The target is a YdhG-like domain-containing protein.

Target sequence: MKNYAAKTIDEYIAHASKGAQPKLKELRKLIQLTIPEAEESIKWGIPFYMYHGMLGGFSVFKSHISFGLGGPRLSAKLRADLLKKGYETGAKIIQIKFNQKIPTAVIKGILKNQARINKAQKGINK

Starting binder sequence: MTLFEFLKKSFKKIITGEMPLNEADYLKSFVDDLYGDGQLTKKEYKELEKTYNKVYKIIEEKASQ

A model of the two together, with the target as the first chain:
């Protein structure tokens, strides 16, 4: 059961089930390695990342974790491609079961693209 | 406070301008995920959906001005 009262990502992960913790740590590490300057925080009771605006985040559920997109909705083509590979999605989320590999290339691409868009938007106001 | 009350408060912050309008779709996707996971009752989910629809109407009204 997710603890929406967690104040840090460390606390959030520690309160997750033992089965979920390795996958949460793996996803956190992927985000940190992809955009090292992103700021970690808790938003709406879940881990969230800011980099010149909303970058993305993640959350834990009973049998999966979800990566959340800070920017535009997933395209219909990407949602179809992910489904063929066994990943359920919503408009701004990718679900990853505890026994599934993180779709690393897809998530890195999303993060890098969003970081570029965010930075370009902030730079215009300079 | 309960999870439902926490989420409803979050949507109210968007409605009052305390949080940006563009966060509504992210929050709605999170609410959908929670409902699918059994963490919200059907009544709670429908109430949050109504609250999200108010945010969407605000977005539509601003776009038409």
């Amino acid at each position: 059961m997710k603890n929406y009262a967690a104040k840090t990502i460390d606390e959030y992960i520690a309160h997750a089930s033992k089965g979920a913790q390795p996958k949460l740590k793996e996803l956190r590490k992927l985000i940190q390695l992809t955009i090292p300057e992103a700021e970690e925080s808790i938003k709406w009771g879940i881990p969230f990342y800011m980099y010149h605006g909303m970058l993305g985040g993640f959350s834990v559920f009973k049998s999966h974790i979800s990566f959340g997109l800070g920017g535009p909705r997933l395209s219909a083509k990407l949602r179809a491609d992910l489904l063929k590979k066994g990943y359920e999605t919503g408009a701004k989320i990718i679900q990853i079961k505890f026994n599934q590999k993180i779709p690393t290339a897809v998530i890195k691409g999303i993060l890098k693209n969003q970081a570029r868009i965010n930075k370009a938007q902030k730079g215009i106001n300079k | 406070m309960t999870l439902f009350e926490f989420l409803k408060k979050s949507f109210k912050k968007i409605i009052t301008g305390e949080m940006p309008l563009n966060e509504a779709d992210y929050l709605k996707s999170f609410v959908d995920d929670l409902y699918g996971d059994g963490q919200l009752t059907k009544k709670e989910y429908k109430e949050l959906e109504k609250t999200y629809n108010k945010v969407y109407k605000i977005i539509e009204e601003k776009a038409s001005q």

All structures and binding outcomes here are predictions from modeled complexes, not measurements.

Is L3I/F30I/Q39L expected to increase the binder's affinity for the target?

Result: No; a large decrease is expected. In the parent sequence, L3 rests against target Y4, F30 covers target I46, S59 and F61, and Q39 grazes target F61. The variant cannot be placed reliably. Losing the broad ring at 30 may matter, but the three changes cannot be separated.

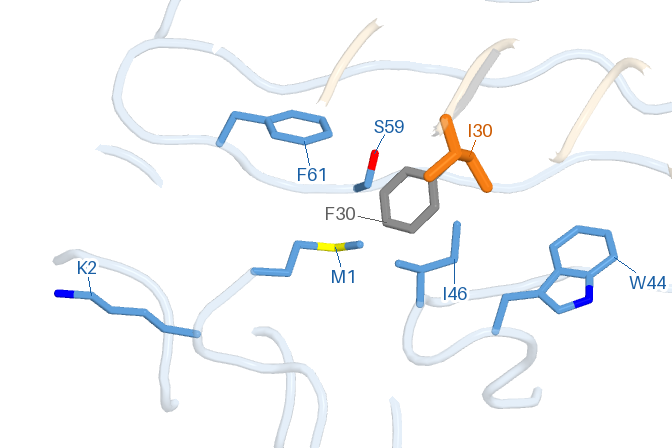
F30I near target I46, S59 and F61, with the old side chain gray, the new one orange and target residues blue. These views use one predicted model apiece and draw its polar contacts as dashes; a bond that most other predictions lack is treated as absent in the text.

Assume Y26V/F30R/D33N were introduced. Is binding predicted to drop?

Result: Yes, sharply, and the binding geometry becomes uncertain. All three changes alter the face of binder helix 2. Y26 lies against target W44, F48, M54 and G68 to G70, while D33 hydrogen-bonds to target H64, S66 and Q95. Valine is probably too small to replace tyrosine, and arginine brings charge to a largely nonpolar patch.

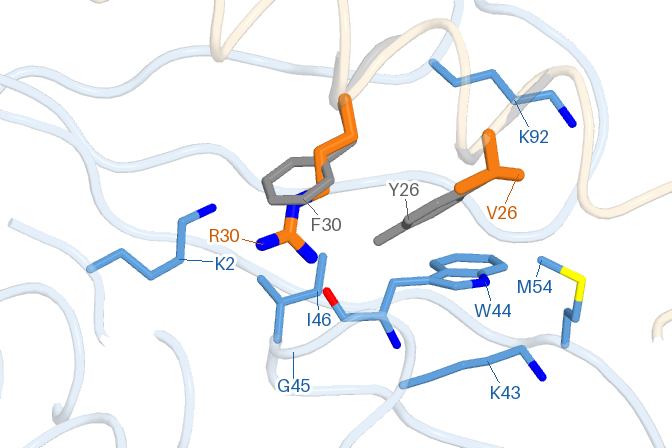
Y26V/F30R laid onto the parent's pose, near target W44, I46 and M54.

Is E23K a predicted upgrade?

Result: No, a large downgrade, with no dependable model of the complex. Binder E23 touches target W44 and M54 and forms a salt bridge with target K43. Reversing its charge plausibly turns that attraction into repulsion.

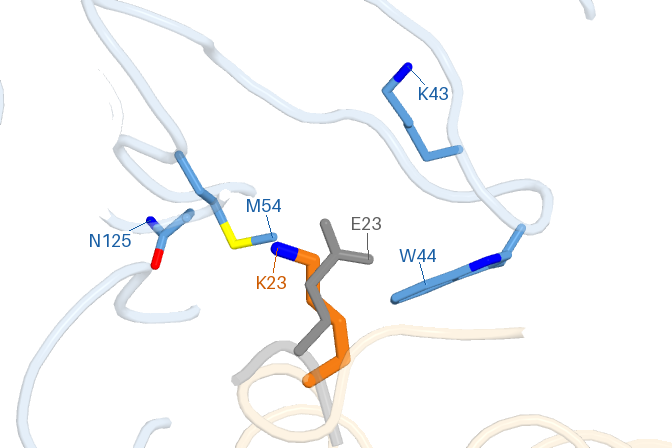
E23K beside target K43, W44 and M54.

Is S10N/S64A expected to increase affinity?

Result: Yes, an increase is expected, and this becomes the parent sequence. In binder helix 1, S10 only brushes target W44, whereas the longer asparagine settles against it. Binder N22 also gains hydrogen bonds to target G70 and K92. Position 64 makes no lasting contact, although alanine may stabilize helix 3. Either change could be responsible.

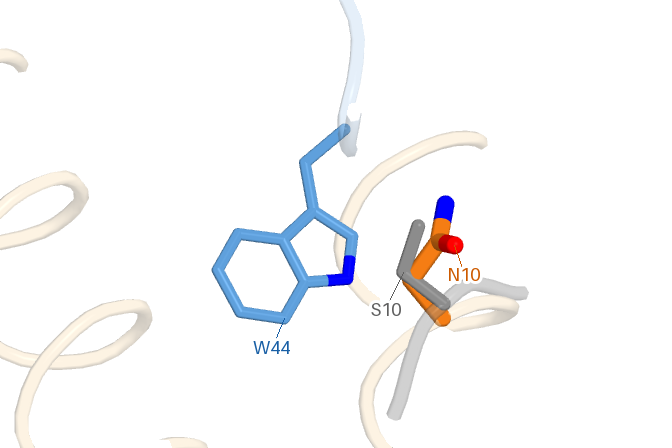
S10N beside target W44.

Suppose M1L/S29R were introduced. Is binding predicted to drop?

Result: Yes, steeply. Binder L1 keeps methionine's backbone hydrogen bond to target Y4. R29 reaches target I93 but loses serine's hydrogen bond to the target K92 backbone, and binder D25 loses its salt bridge with target R73. The contacts cast more suspicion on position 29.

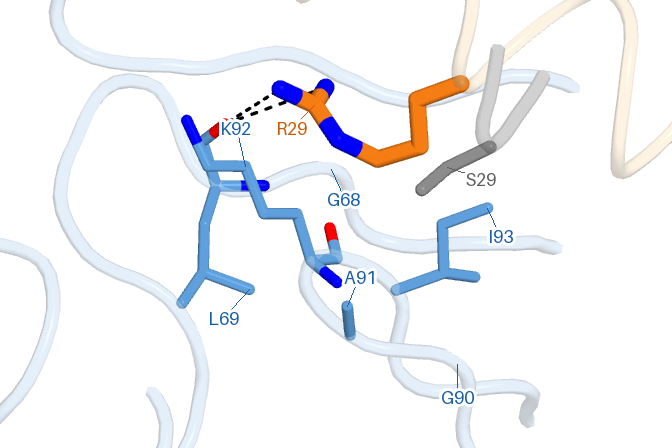
S29R near target A91, K92 and I93.

Is L3I/F6H/Y26E an upgrade in the models?

Result: No, a major downgrade. Binder I3 still touches target Y4, and H6 still touches target Y4 and W44. E26 forms a salt bridge with target K43 but gives up tyrosine's contacts with target F48, M54, G68 and L69, and the binder shifts. A charge pair seems a poor substitute for that nonpolar packing, though the other changes may contribute.

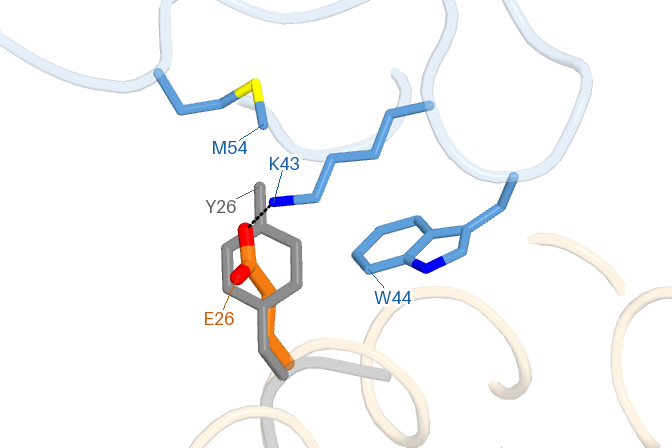
Y26E near target K43, W44 and M54, with the old binder laid onto the new pose.

Is M19E expected to strengthen binding?

Result: Yes, and it is carried forward. In the parent sequence, M19 sits in a binder loop without a stable target contact. Glutamate forms a salt bridge with target K43, which probably outweighs the loss of binder N22's hydrogen bonds.

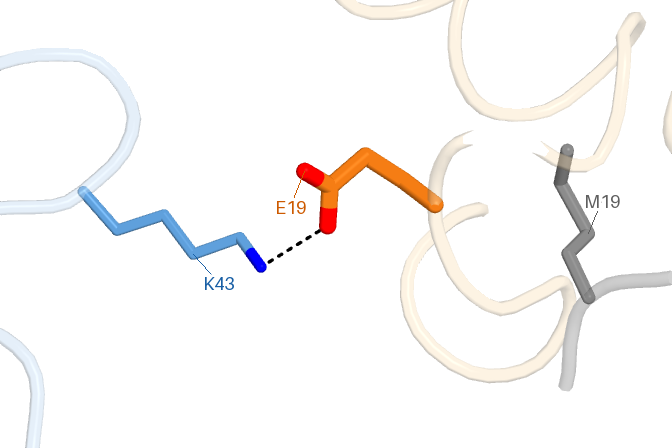
M19E beside target K43, with the old binder laid onto the new pose.

Assume S29R were introduced alone. Is binding predicted to drop?

Result: Yes, heavily, so this change is damaging even without M1L. Arginine touches target G68, K92 and I93, but the hydrogen bond to the K92 backbone and the binder D25 bridge to target R73 again disappear. A bulky cation probably fits badly beside target K92.

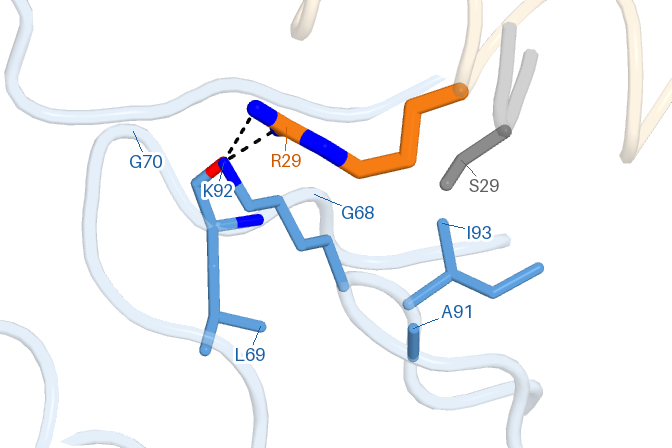
S29R near target G68, K92 and I93.

Is E23F a predicted upgrade?

Result: No, a downgrade. The ring adds contact with target F48 but cannot form a salt bridge with target K43. Binder D25 also loses target R73, and binder S29 loses target K92. The extra nonpolar contact apparently fails to repay these losses.

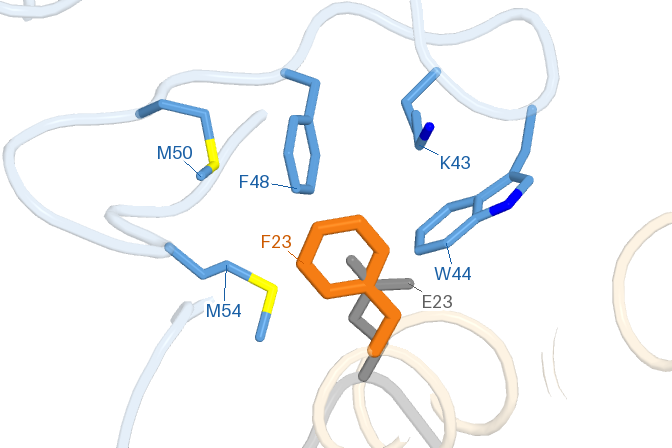
E23F among target K43, W44, F48 and M54.

Is Y26F/L27D expected to increase affinity?

Result: No; a large decrease is expected, and the binder's placement is unreliable. Y26F keeps the ring but removes the hydroxyl, the likely source of a hydrogen bond to the target G57 backbone. L27D replaces a leucine lying against target W44 with a charged group. This step alone cannot apportion the loss.

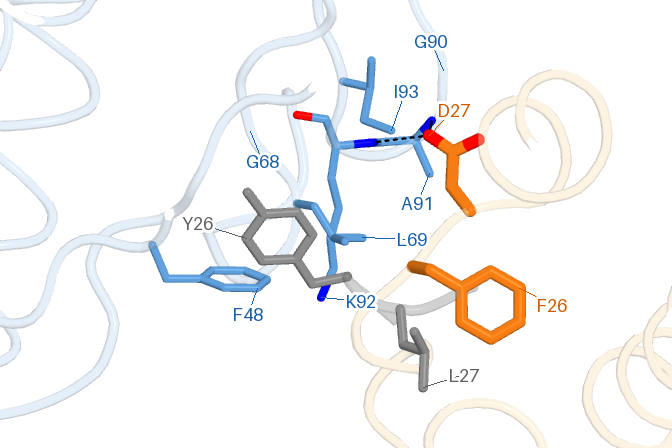
Y26F/L27D, with target F48, G68, L69 and K92 drawn.

Suppose F30H were introduced. Is binding predicted to drop?

Result: No, it is predicted to rise, and H30 joins the parent sequence. Histidine keeps contact with target I46 and F61 while releasing S59. Binder Y26 now reaches target I46, and binder S29 reaches target I93. The smaller flat ring may let its neighbors settle closer.

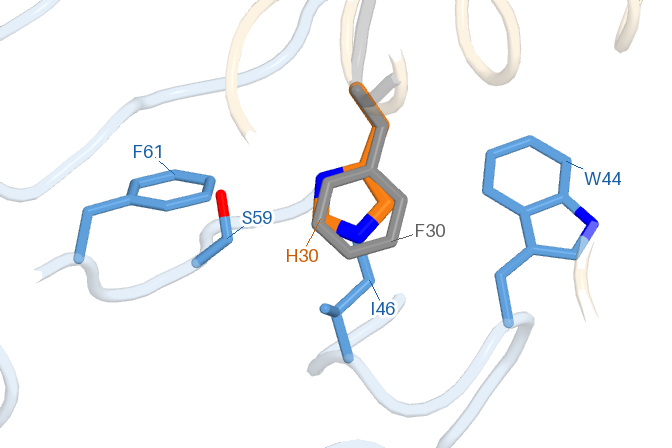
F30H near target I46, S59 and F61.

Is D37N an upgrade in the models?

Result: No, a downgrade. At the end of binder helix 2, D37 touches target F61 and K62 and hydrogen-bonds to the K62 backbone. Asparagine keeps only F61. Since the two side chains are similar in size, the negative charge probably matters.

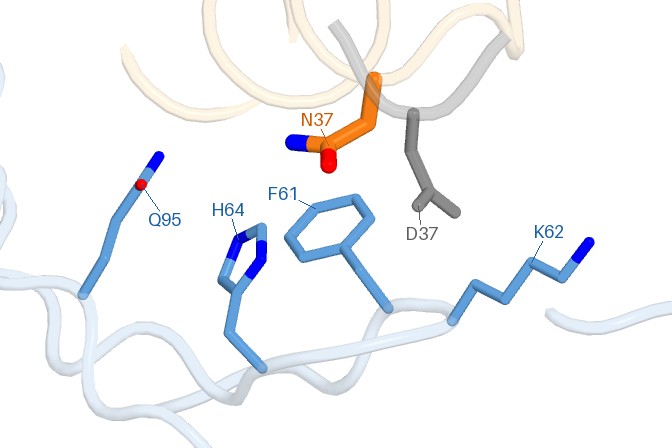
D37N near target F61, K62 and H64.

Is N22V/L34V expected to increase affinity?

Result: No; little change is expected, and the parent sequence stays. Binder V22 rests against target M54, which asparagine only skimmed, and V34 keeps leucine's contact with target F61. Both positions seem tolerant, unless the effects cancel.

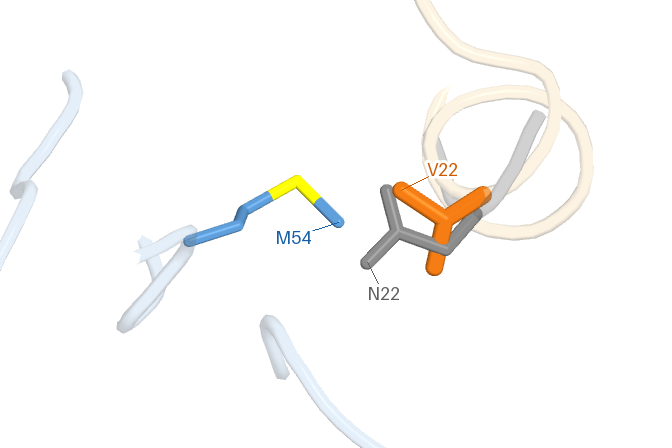
N22V beside target M54.

Assume L21K/Y26F/L34V were introduced. Is binding predicted to drop?

Result: No, it is predicted to rise, and all three changes are kept. Binder F26 loses the hydrogen bond to target G57 but adds M54 to its contacts with target W44, I46, F48, G68 and L69. V34 still meets target F61, and position 21 stays off the interface. Binder I14 reaches target W44, and E19 hydrogen-bonds to the target M54 backbone, while the salt bridges to target K43 and R73 vanish.

No single change can claim the gain. However, the hydroxyl at 26 is dispensable here, which points to L27D as the likelier problem in Y26F/L27D.

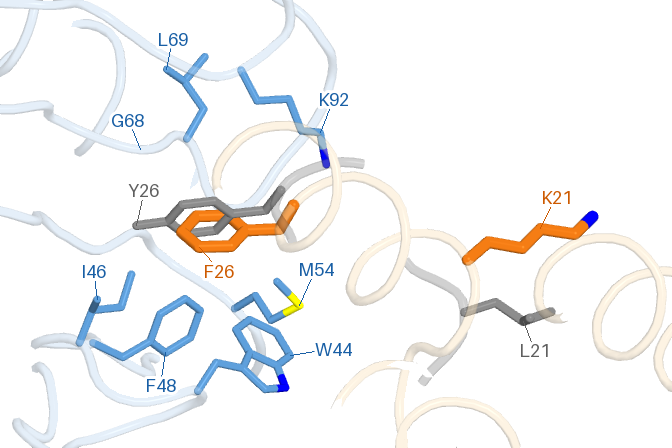
Y26F/L21K, with target W44, I46, F48, M54 and L69 drawn.

Is D37M a predicted upgrade?

Result: No, a downgrade. Methionine touches target F61 and H64 but, like asparagine, loses K62. Binder H30 also loses target I46 and F61, and binder D33 loses its hydrogen bond to target H64. Again, aspartate appears to secure this end of the helix.

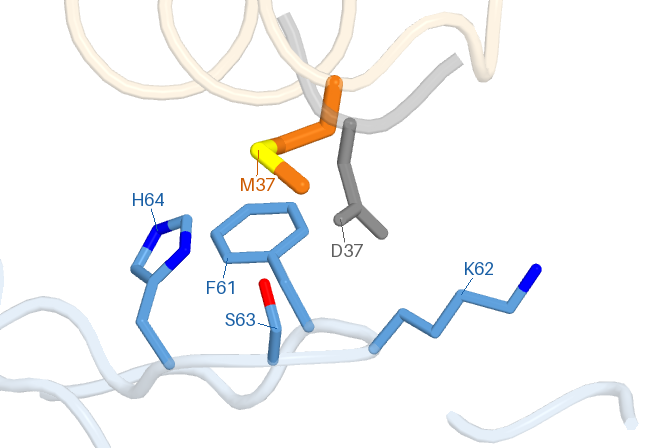
D37M near target F61, K62 and H64.

Is K9R/T51V expected to increase affinity?

Result: No; essentially no change is expected, so the parent sequence stays. Binder positions 9, in helix 1, and 51, in helix 3, make no sustained target contact before or after, which likely explains the indifference.

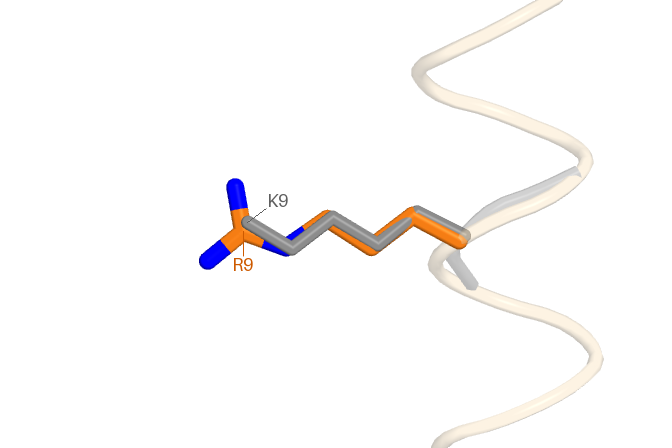
K9R, with no target residue close enough to draw.

The best design carries S10N/M19E/L21K/Y26F/F30H/L34V/S64A. It is predicted to bind far better than the starting binder, with a confidently modeled interface.

Final binder sequence: MTLFEFLKKNFKKIITGEEPKNEADFLKSHVDDVYGDGQLTKKEYKELEKTYNKVYKIIEEKAAQ

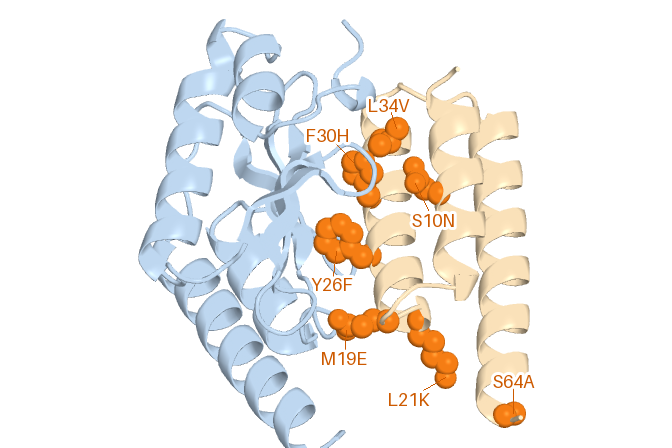
The final complex, with the target pale blue, the binder pale orange and changed side chains as orange spheres.

The predictions favor an interface carried mainly by binder helix 2. Position 26 suits an aromatic ring among target W44, I46, F48, M54 and L69, and position 30 prefers histidine to phenylalanine against target I46 and F61. Binder F6, N10, I14 and L27 surround target W44, while leucine or valine at 34 meets target F61.

Around this core, the models favor glutamate at binder 19 and 23, near target K43 and M54, although their salt bridges do not persist in the best design. They favor a small serine at 29 and aspartate at 37, beside target K62. Binder D33 hydrogen-bonds to target H64, S66 and Q95, but was never tested alone.

They disfavor lysine or phenylalanine at binder 23, arginine at 29, and asparagine or methionine at 37. Less certainly, because these changes came in combinations, they argue against losing the ring at 26 or 30 and placing a charge at 27.